Mutating a nanobody against a BolA-like protein

The target is a BolA-like protein from Eutreptiella gymnastica.

Target sequence: MATTAELIDRMGDENTFKVMFQEKLEAKHVEVANQSGACTGMKLDVLVVSDLFEGKKVIDRQRMVNAVVADQLADGTIHALTIKTKTVEQWEKMQAEKSS

Starting nanobody, numbered sequentially along the chain: QVQLQESGGGLVQAGGSLRLSCAASGSISSNYTIGWYRQAPGKEREFVAGISSGGSTEYADSVKGRFTISRDNAKNTVYLQMNSLKPEDTAVYYCAVSDYDPDIPLDDDAEITFYWGQGTQVTVSS

All structures and binding changes here come from computer prediction, and none was measured in the lab.

1. Problem: In the nanobody's CDR3 loop, A110 only grazes the target, while F114 rests against target Q62 and I83 and forms a backbone hydrogen bond with target L81. How do A110L and F114Y compare with the starting design? Solution: The pair is predicted to be tolerated, with no clear gain, so the starting design remains the incumbent. Y114 hydrogen bonds to target Q62 and lies against N66 and I83. L110 reaches target V58, but binder L106 loses its contact there, so the gain may be merely a trade.

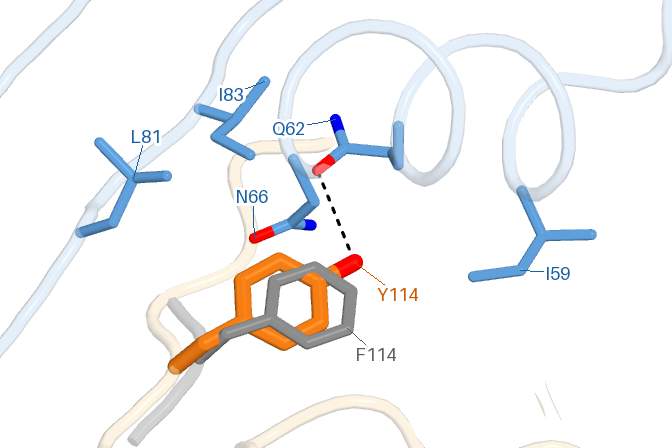
F114Y beside target I59, Q62, N66, L81 and I83, with the old side chain in gray, the new one in orange and target residues in blue. Throughout, dashed lines are the polar contacts of just the one model drawn; the text goes by what most predictions agree on, which may be fewer bonds.

2. Problem: D107, also in CDR3, just brushes target V58, and F114 still sits on target Q62 and I83. What follows from D107E with F114W? Solution: Predicted affinity is much higher, and this mutant becomes the incumbent. W114 spreads across target I59, Q62, N66 and I83, hydrogen bonds to Q62 and keeps the backbone bond to L81. Binder D108 also gains a backbone hydrogen bond to target R61. Since E107 remains peripheral, the likelier cause is the broad indole ring bridging the target's helix and strand, although the mutations are not tested separately.

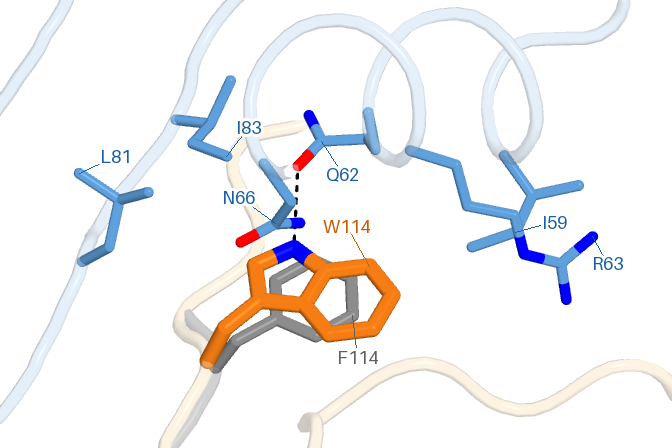
F114W among target I59, Q62, R63, N66, L81 and I83.

3. Problem: E107 hardly meets target V58, whereas Y115 leans on target H79 and A80. What happens with E107R and Y115H? Solution: This is a poorer predicted binder, and the incumbent stays. R107 is as peripheral as before, and H115 retains only target A80. Backbone hydrogen bonds from binder V2 to target H79 and from binder D108 to target R61 disappear. The smaller ring may cover less surface, or the reversed charge may be unwelcome near the target's lysines and arginines.

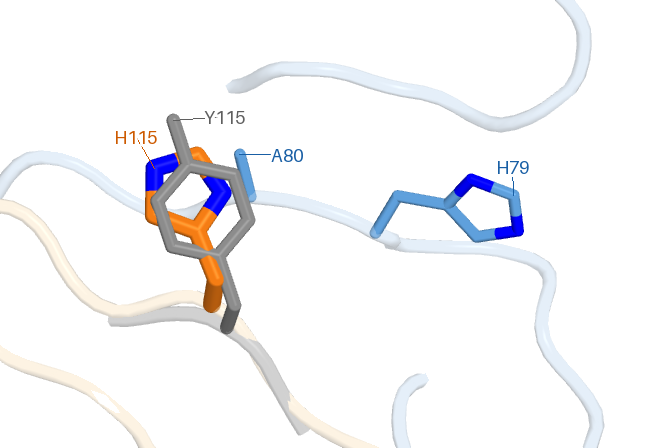
Y115H next to target H79 and A80.

4. Problem: I112 touches target Q62 and pairs its backbone with target I83, and T113 hydrogen bonds to target T82. How does the double mutant I112H, T113N fare? Solution: The mutations are predicted to be damaging and are dropped. H112 keeps both contacts, and N113 hydrogen bonds to target K43 as well as T82, but the binder loses its contacts with target H79 and the backbone bond to R61. An extra hydrogen bond evidently guarantees nothing. Perhaps a polar ring suits position 112 less well than an aliphatic side chain.

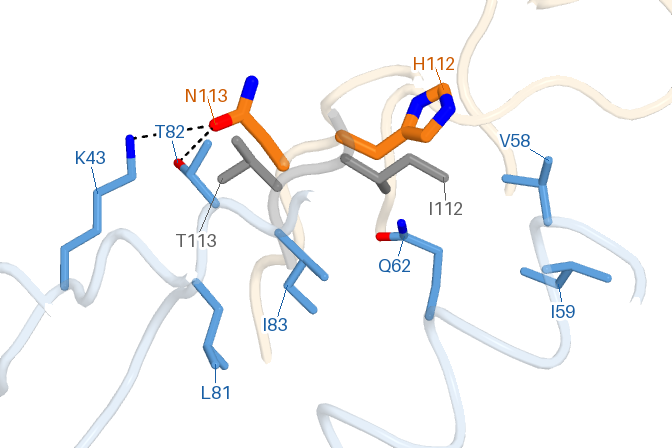
I112H and T113N with target K43, V58, Q62, T82 and I83.

5. Problem: D108 makes a backbone hydrogen bond to target R61, and I112 lies on target Q62 while bonding to the backbone of I83. What do D108S and I112P do? Solution: Predicted affinity falls sharply, and the mutant cannot be placed reliably on the target. The incumbent stands. Proline has no backbone NH to donate, so it plausibly disrupts the strand pairing with target I83. Removing the acid at 108 may contribute too.

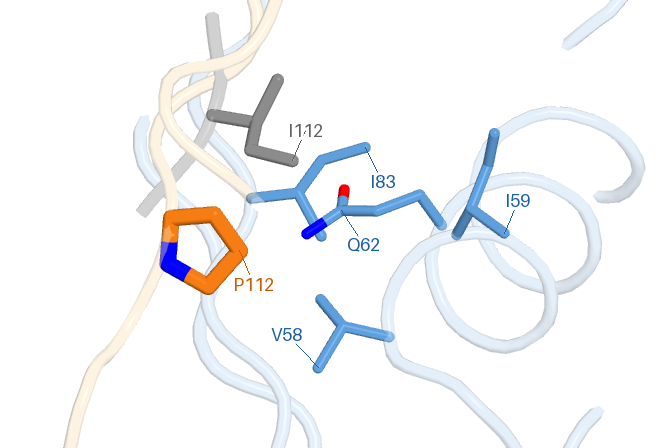
I112P near target V58, I59, Q62 and I83.

6. Problem: D109 forms a salt bridge with target K86, and W114 covers target I59, Q62, N66 and I83. What is the effect of D109E plus W114N? Solution: A far poorer predicted binder results, with no trustworthy bound arrangement, and it is discarded. Asparagine probably cannot replace the large surface of the indole. The longer acid at 109 keeps its charge, but could also sit badly against target K86.

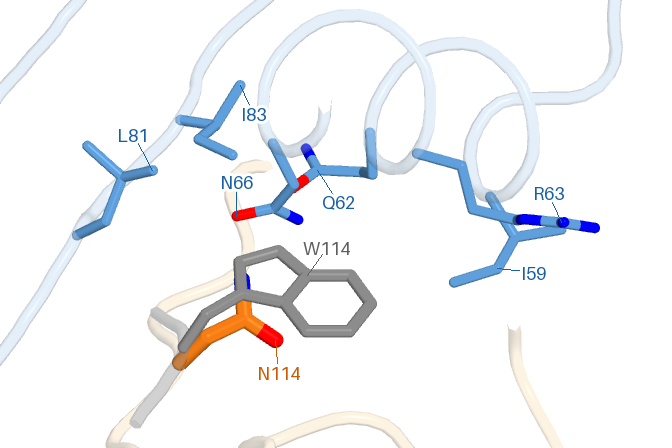
W114N amid target I59, Q62, R63, N66, L81 and I83.

7. Problem: E111 rests on target T82, and T113 hydrogen bonds to the same residue. Where do E111P and T113H lead? Solution: The combination is predicted to be advantageous and becomes the incumbent, keeping E107 and W114. P111 now lies against target K84, H113 lies against T82, and binder W116 gains a backbone hydrogen bond with target H79. Proline may steady the loop, and the new bond may extend the strand pairing. The earlier contacts of binder V2 and Y115 with target H79 vanish, as does the backbone bond to R61, so their loss alone is unlikely to explain mutants 3 and 4.

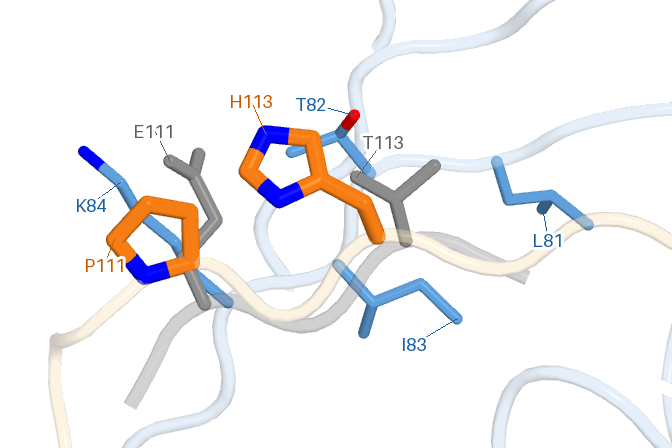
E111P and T113H along target L81, T82, I83 and K84.

8. Problem: Y100 in CDR3 presses on target I59. In this incumbent, D108 has a salt bridge to target R61 and a hydrogen bond to Q90. How do Y100F and D108W change things? Solution: Predicted affinity is lower, and neither mutation is kept. F100 still meets target I59, but W108 gives up both polar interactions and only skims target V58. Losing the charge pair is the more visible explanation, though the missing tyrosine hydroxyl might also matter.

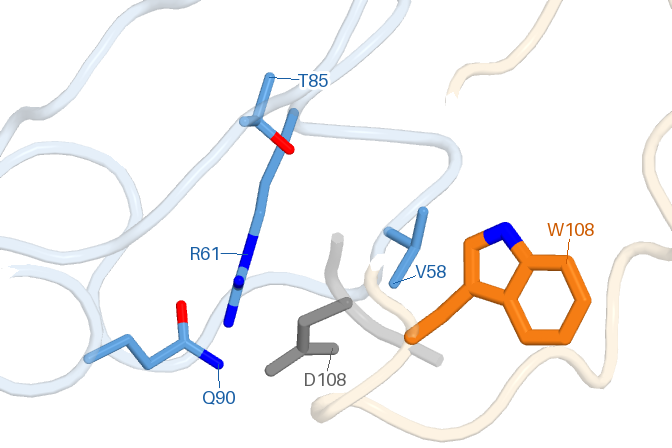
D108W with target V58, R61, T85 and Q90.

9. Problem: L106 makes only glancing contact with target V58, and P111 sits against target K84. What comes of L106F and P111N? Solution: Both together are predicted to be tolerated, leaving the incumbent in place. F106 is no more engaged than leucine, and N111 still meets target K84. These positions seem permissive, which suggests that proline's rigidity is not essential at 111.

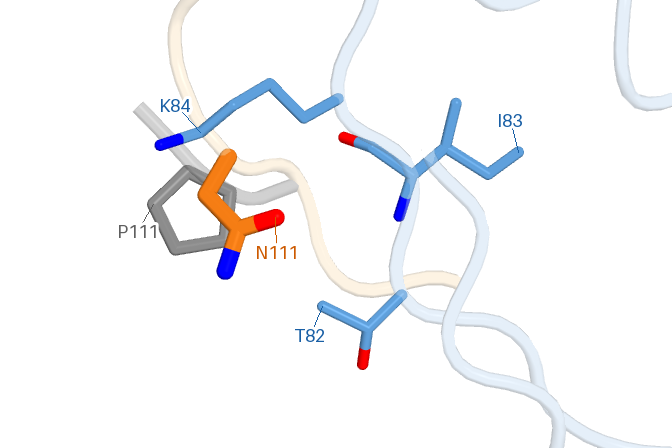
P111N beside target T82, I83 and K84.

10. Problem: D108 engages target R61 and Q90, while I112 contacts target Q62 and the backbone of I83. What about D108T with I112R? Solution: These are predicted to be severely damaging, and the incumbent is unchanged. T108 loses both partners and scarcely reaches target V58. R112 preserves the contacts of isoleucine, so it has no obvious local defect. Together, however, the mutations remove a negative charge and add a positive one near a basic part of the target, which is probably unfavorable.

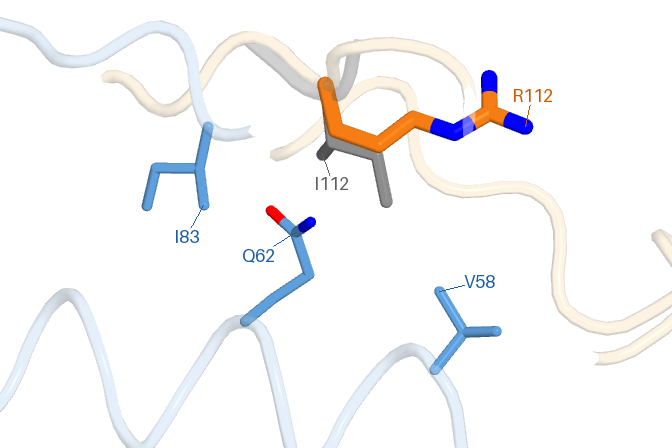
I112R near target V58, Q62 and I83.

11. Problem: Y100 lies on target I59, and D109 pairs with the charge of target K86. How does the interface respond to Y100W and D109F? Solution: The mutant is a poorer predicted binder and is set aside. W100 touches target V58 as well as I59, while F109 rests against target K86 without a salt bridge. The added nonpolar contact apparently does not repay the lost charge pair, though either mutation could be responsible.

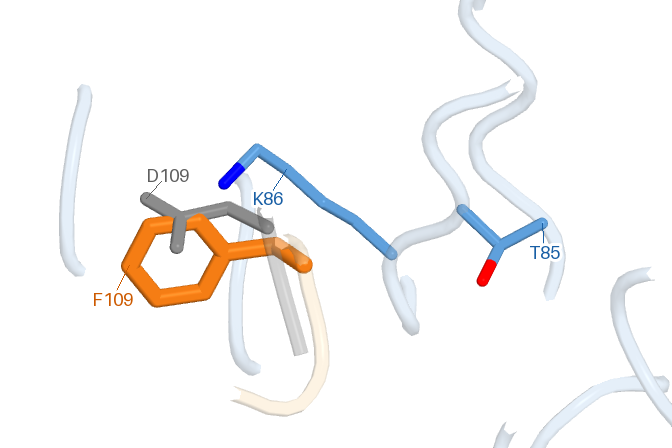
D109F next to target T85 and K86.

12. Problem: Y100 contacts target I59, and A110 is at the fringe of target I83. What is the result of Y100K and A110L? Solution: Predicted affinity drops a long way, so the incumbent holds. K100 finds no lasting partner and L110 stays at the fringe. Added contacts of binder D109 with target K86 and binder W114 with target L81 do not compensate. Because A110L was tolerated in mutant 1, suspicion falls on replacing an aromatic ring with a flexible, charged chain beside hydrophobic target I59.

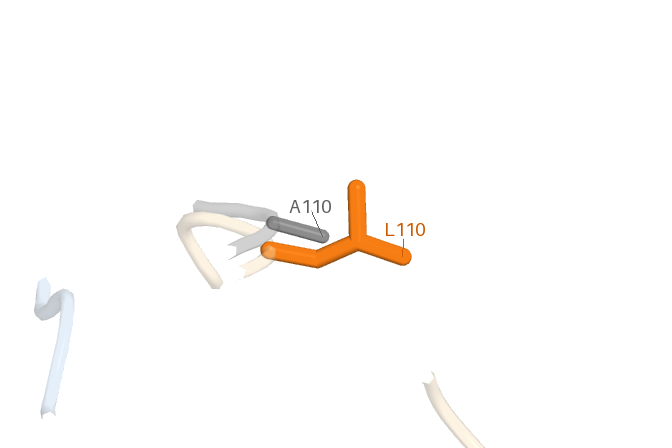
A110L, with no target residue close enough to be drawn.

13. Problem: E58 in the binder's CDR2 forms a salt bridge with target R63, and W114 spans target I59, Q62, N66 and I83. How do E58D and W114D perform? Solution: The pair is predicted to be very damaging, yields no dependable complex and is not retained. Aspartate at 114 would put a small charged group where a broad ring fitted. The shorter acid at 58 might also struggle to reach target R63, but its share is unknown.

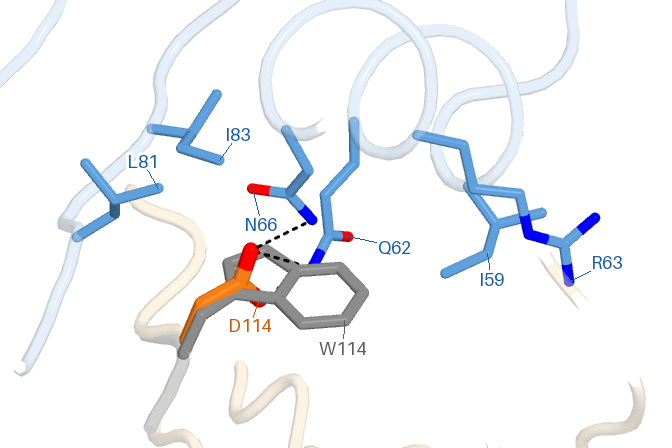
W114D among target I59, Q62, R63, N66, L81 and I83.

14. Problem: L106 grazes target V58, and W114 both lies against and hydrogen bonds to target Q62, alongside its other contacts. What do L106F and W114I bring? Solution: This is a much poorer predicted binder whose placement is uncertain, and the incumbent remains. L106F was tolerated in mutant 9, which points to W114I. Hydrophobicity alone seems insufficient at 114, since isoleucine lacks the flat, wide shape of an aromatic ring.

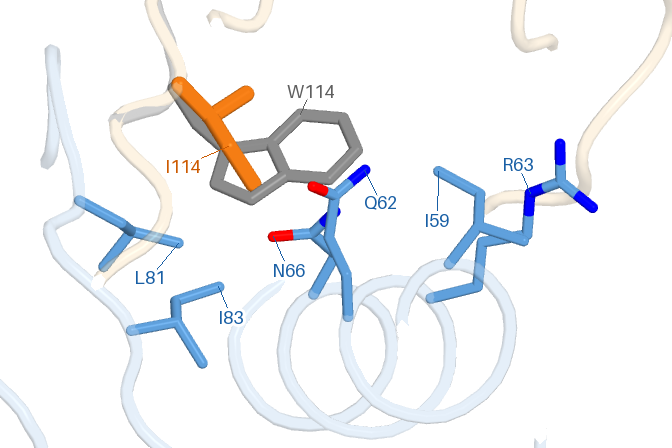
W114I facing target I59, Q62, R63, N66, L81 and I83.

15. Problem: Y100 and W114 both touch target I59, with W114 also reaching Q62, N66 and I83. What happens on introducing Y100L and W114V? Solution: Predicted affinity is far lower, no reliable binding arrangement emerges, and the mutations are dropped. Both rings give way to smaller aliphatic groups, probably leaving the helix around target I59 poorly covered. Their separate costs cannot be told apart.

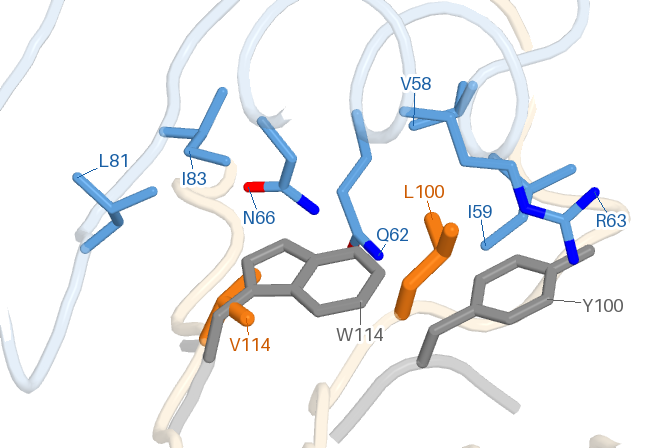
W114V and Y100L around target V58, I59, Q62, N66 and I83.

16. Problem: L106 is only just in reach of target V58, and I112 meets target Q62 and pairs with the backbone of I83. How do L106V and I112L compare with the incumbent? Solution: They give a better predicted binder, which takes over as incumbent. V106 and L112 both settle against target V58, L112 keeps the earlier contacts, and binder D109 adds a contact with target Q90. The altered branching probably fits around V58 more snugly while preserving the strand pairing, but neither mutation can be credited alone.

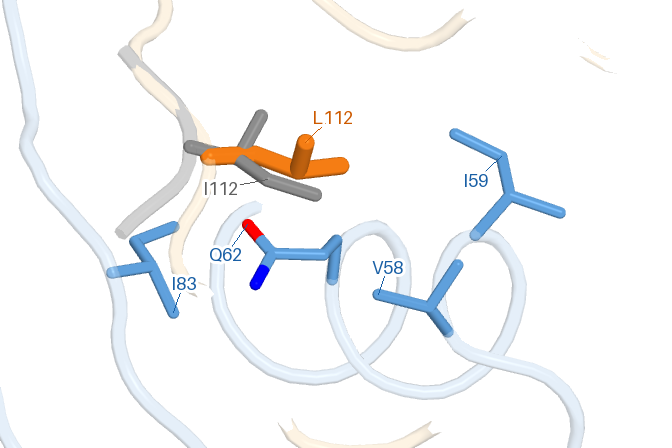
I112L beside target V58, I59, Q62 and I83.

17. Problem: Y100 now covers target V58 and I59, and D109 bridges to target K86 while touching Q90. What follows from Y100G and D109E? Solution: The mutations are predicted to be highly damaging, and the incumbent stays. G100 makes no stable contact, and E109 loses the salt bridge and merely brushes target K84. The nanobody shifts, bringing its E58 near the like charge of target D60. Binder R45 and L112 leave target L73 and V58, respectively, although W114 gains contact with target L81. Removing the ring probably takes away a support, and the longer acid may fit poorly.

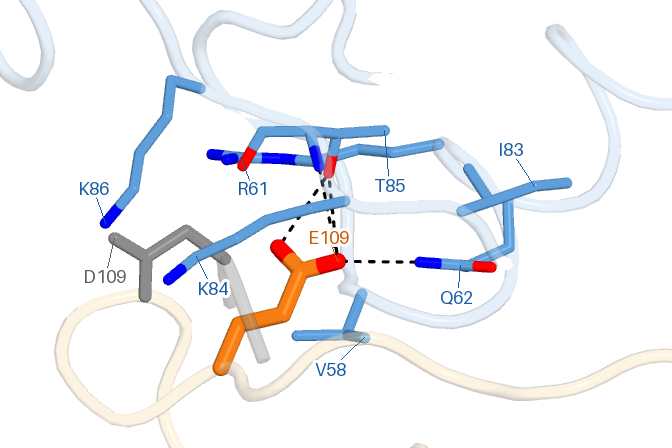
D109E with target V58, R61, K84, T85 and K86.

The best design overall is mutant 16, which carries L106V, D107E, E111P, I112L, T113H and F114W. It is a far better predicted binder than the start, and its interface is modelled with confidence.

Final sequence: QVQLQESGGGLVQAGGSLRLSCAASGSISSNYTIGWYRQAPGKEREFVAGISSGGSTEYADSVKGRFTISRDNAKNTVYLQMNSLKPEDTAVYYCAVSDYDPDIPVEDDAPLHWYWGQGTQVTVSS

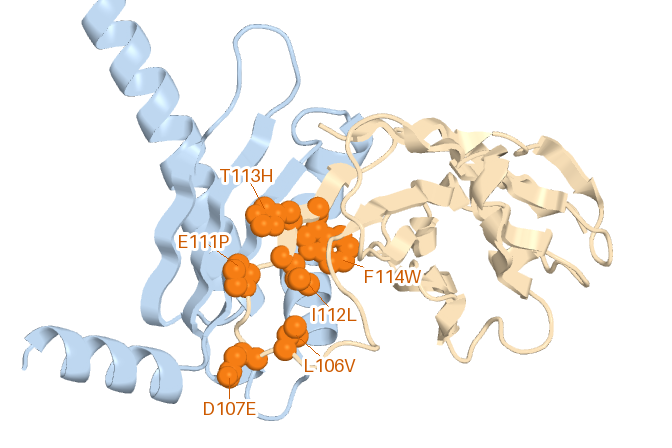
The whole final complex, with the target in pale blue, the binder in pale orange and side chains that differ from the start as orange spheres.

The predictions favor a CDR3 that runs along the target's strand, with the backbones of binder 112, 114 and 116 bonding to target I83, L81 and H79. Position 114 appears to need a large aromatic, preferably tryptophan, over target I59, Q62, N66 and I83. The hydrophobic patch at target V58 and I59 suits tyrosine at binder 100 and aliphatic side chains at 106 and 112.

Around this core, the predictions favor acids facing the target's basic residues: binder D109 at target K86 and binder E58 at target R63. D108 also seems worth keeping, since every mutant replacing it fares worse, although its salt bridge is not seen in the final model. The unmutated framework completes the interface, with binder Y37 and F47 on target R63, Q39 on D71, R45 on A70 and L73, Y94 on A74, and W116 on N66 and L73.

As all mutations come in pairs, individual blame remains an inference. With that caution, the predictions argue against nonaromatic residues at binder 100 or 114, against proline, histidine or arginine at 112, and against replacing the aspartates at 108 and 109.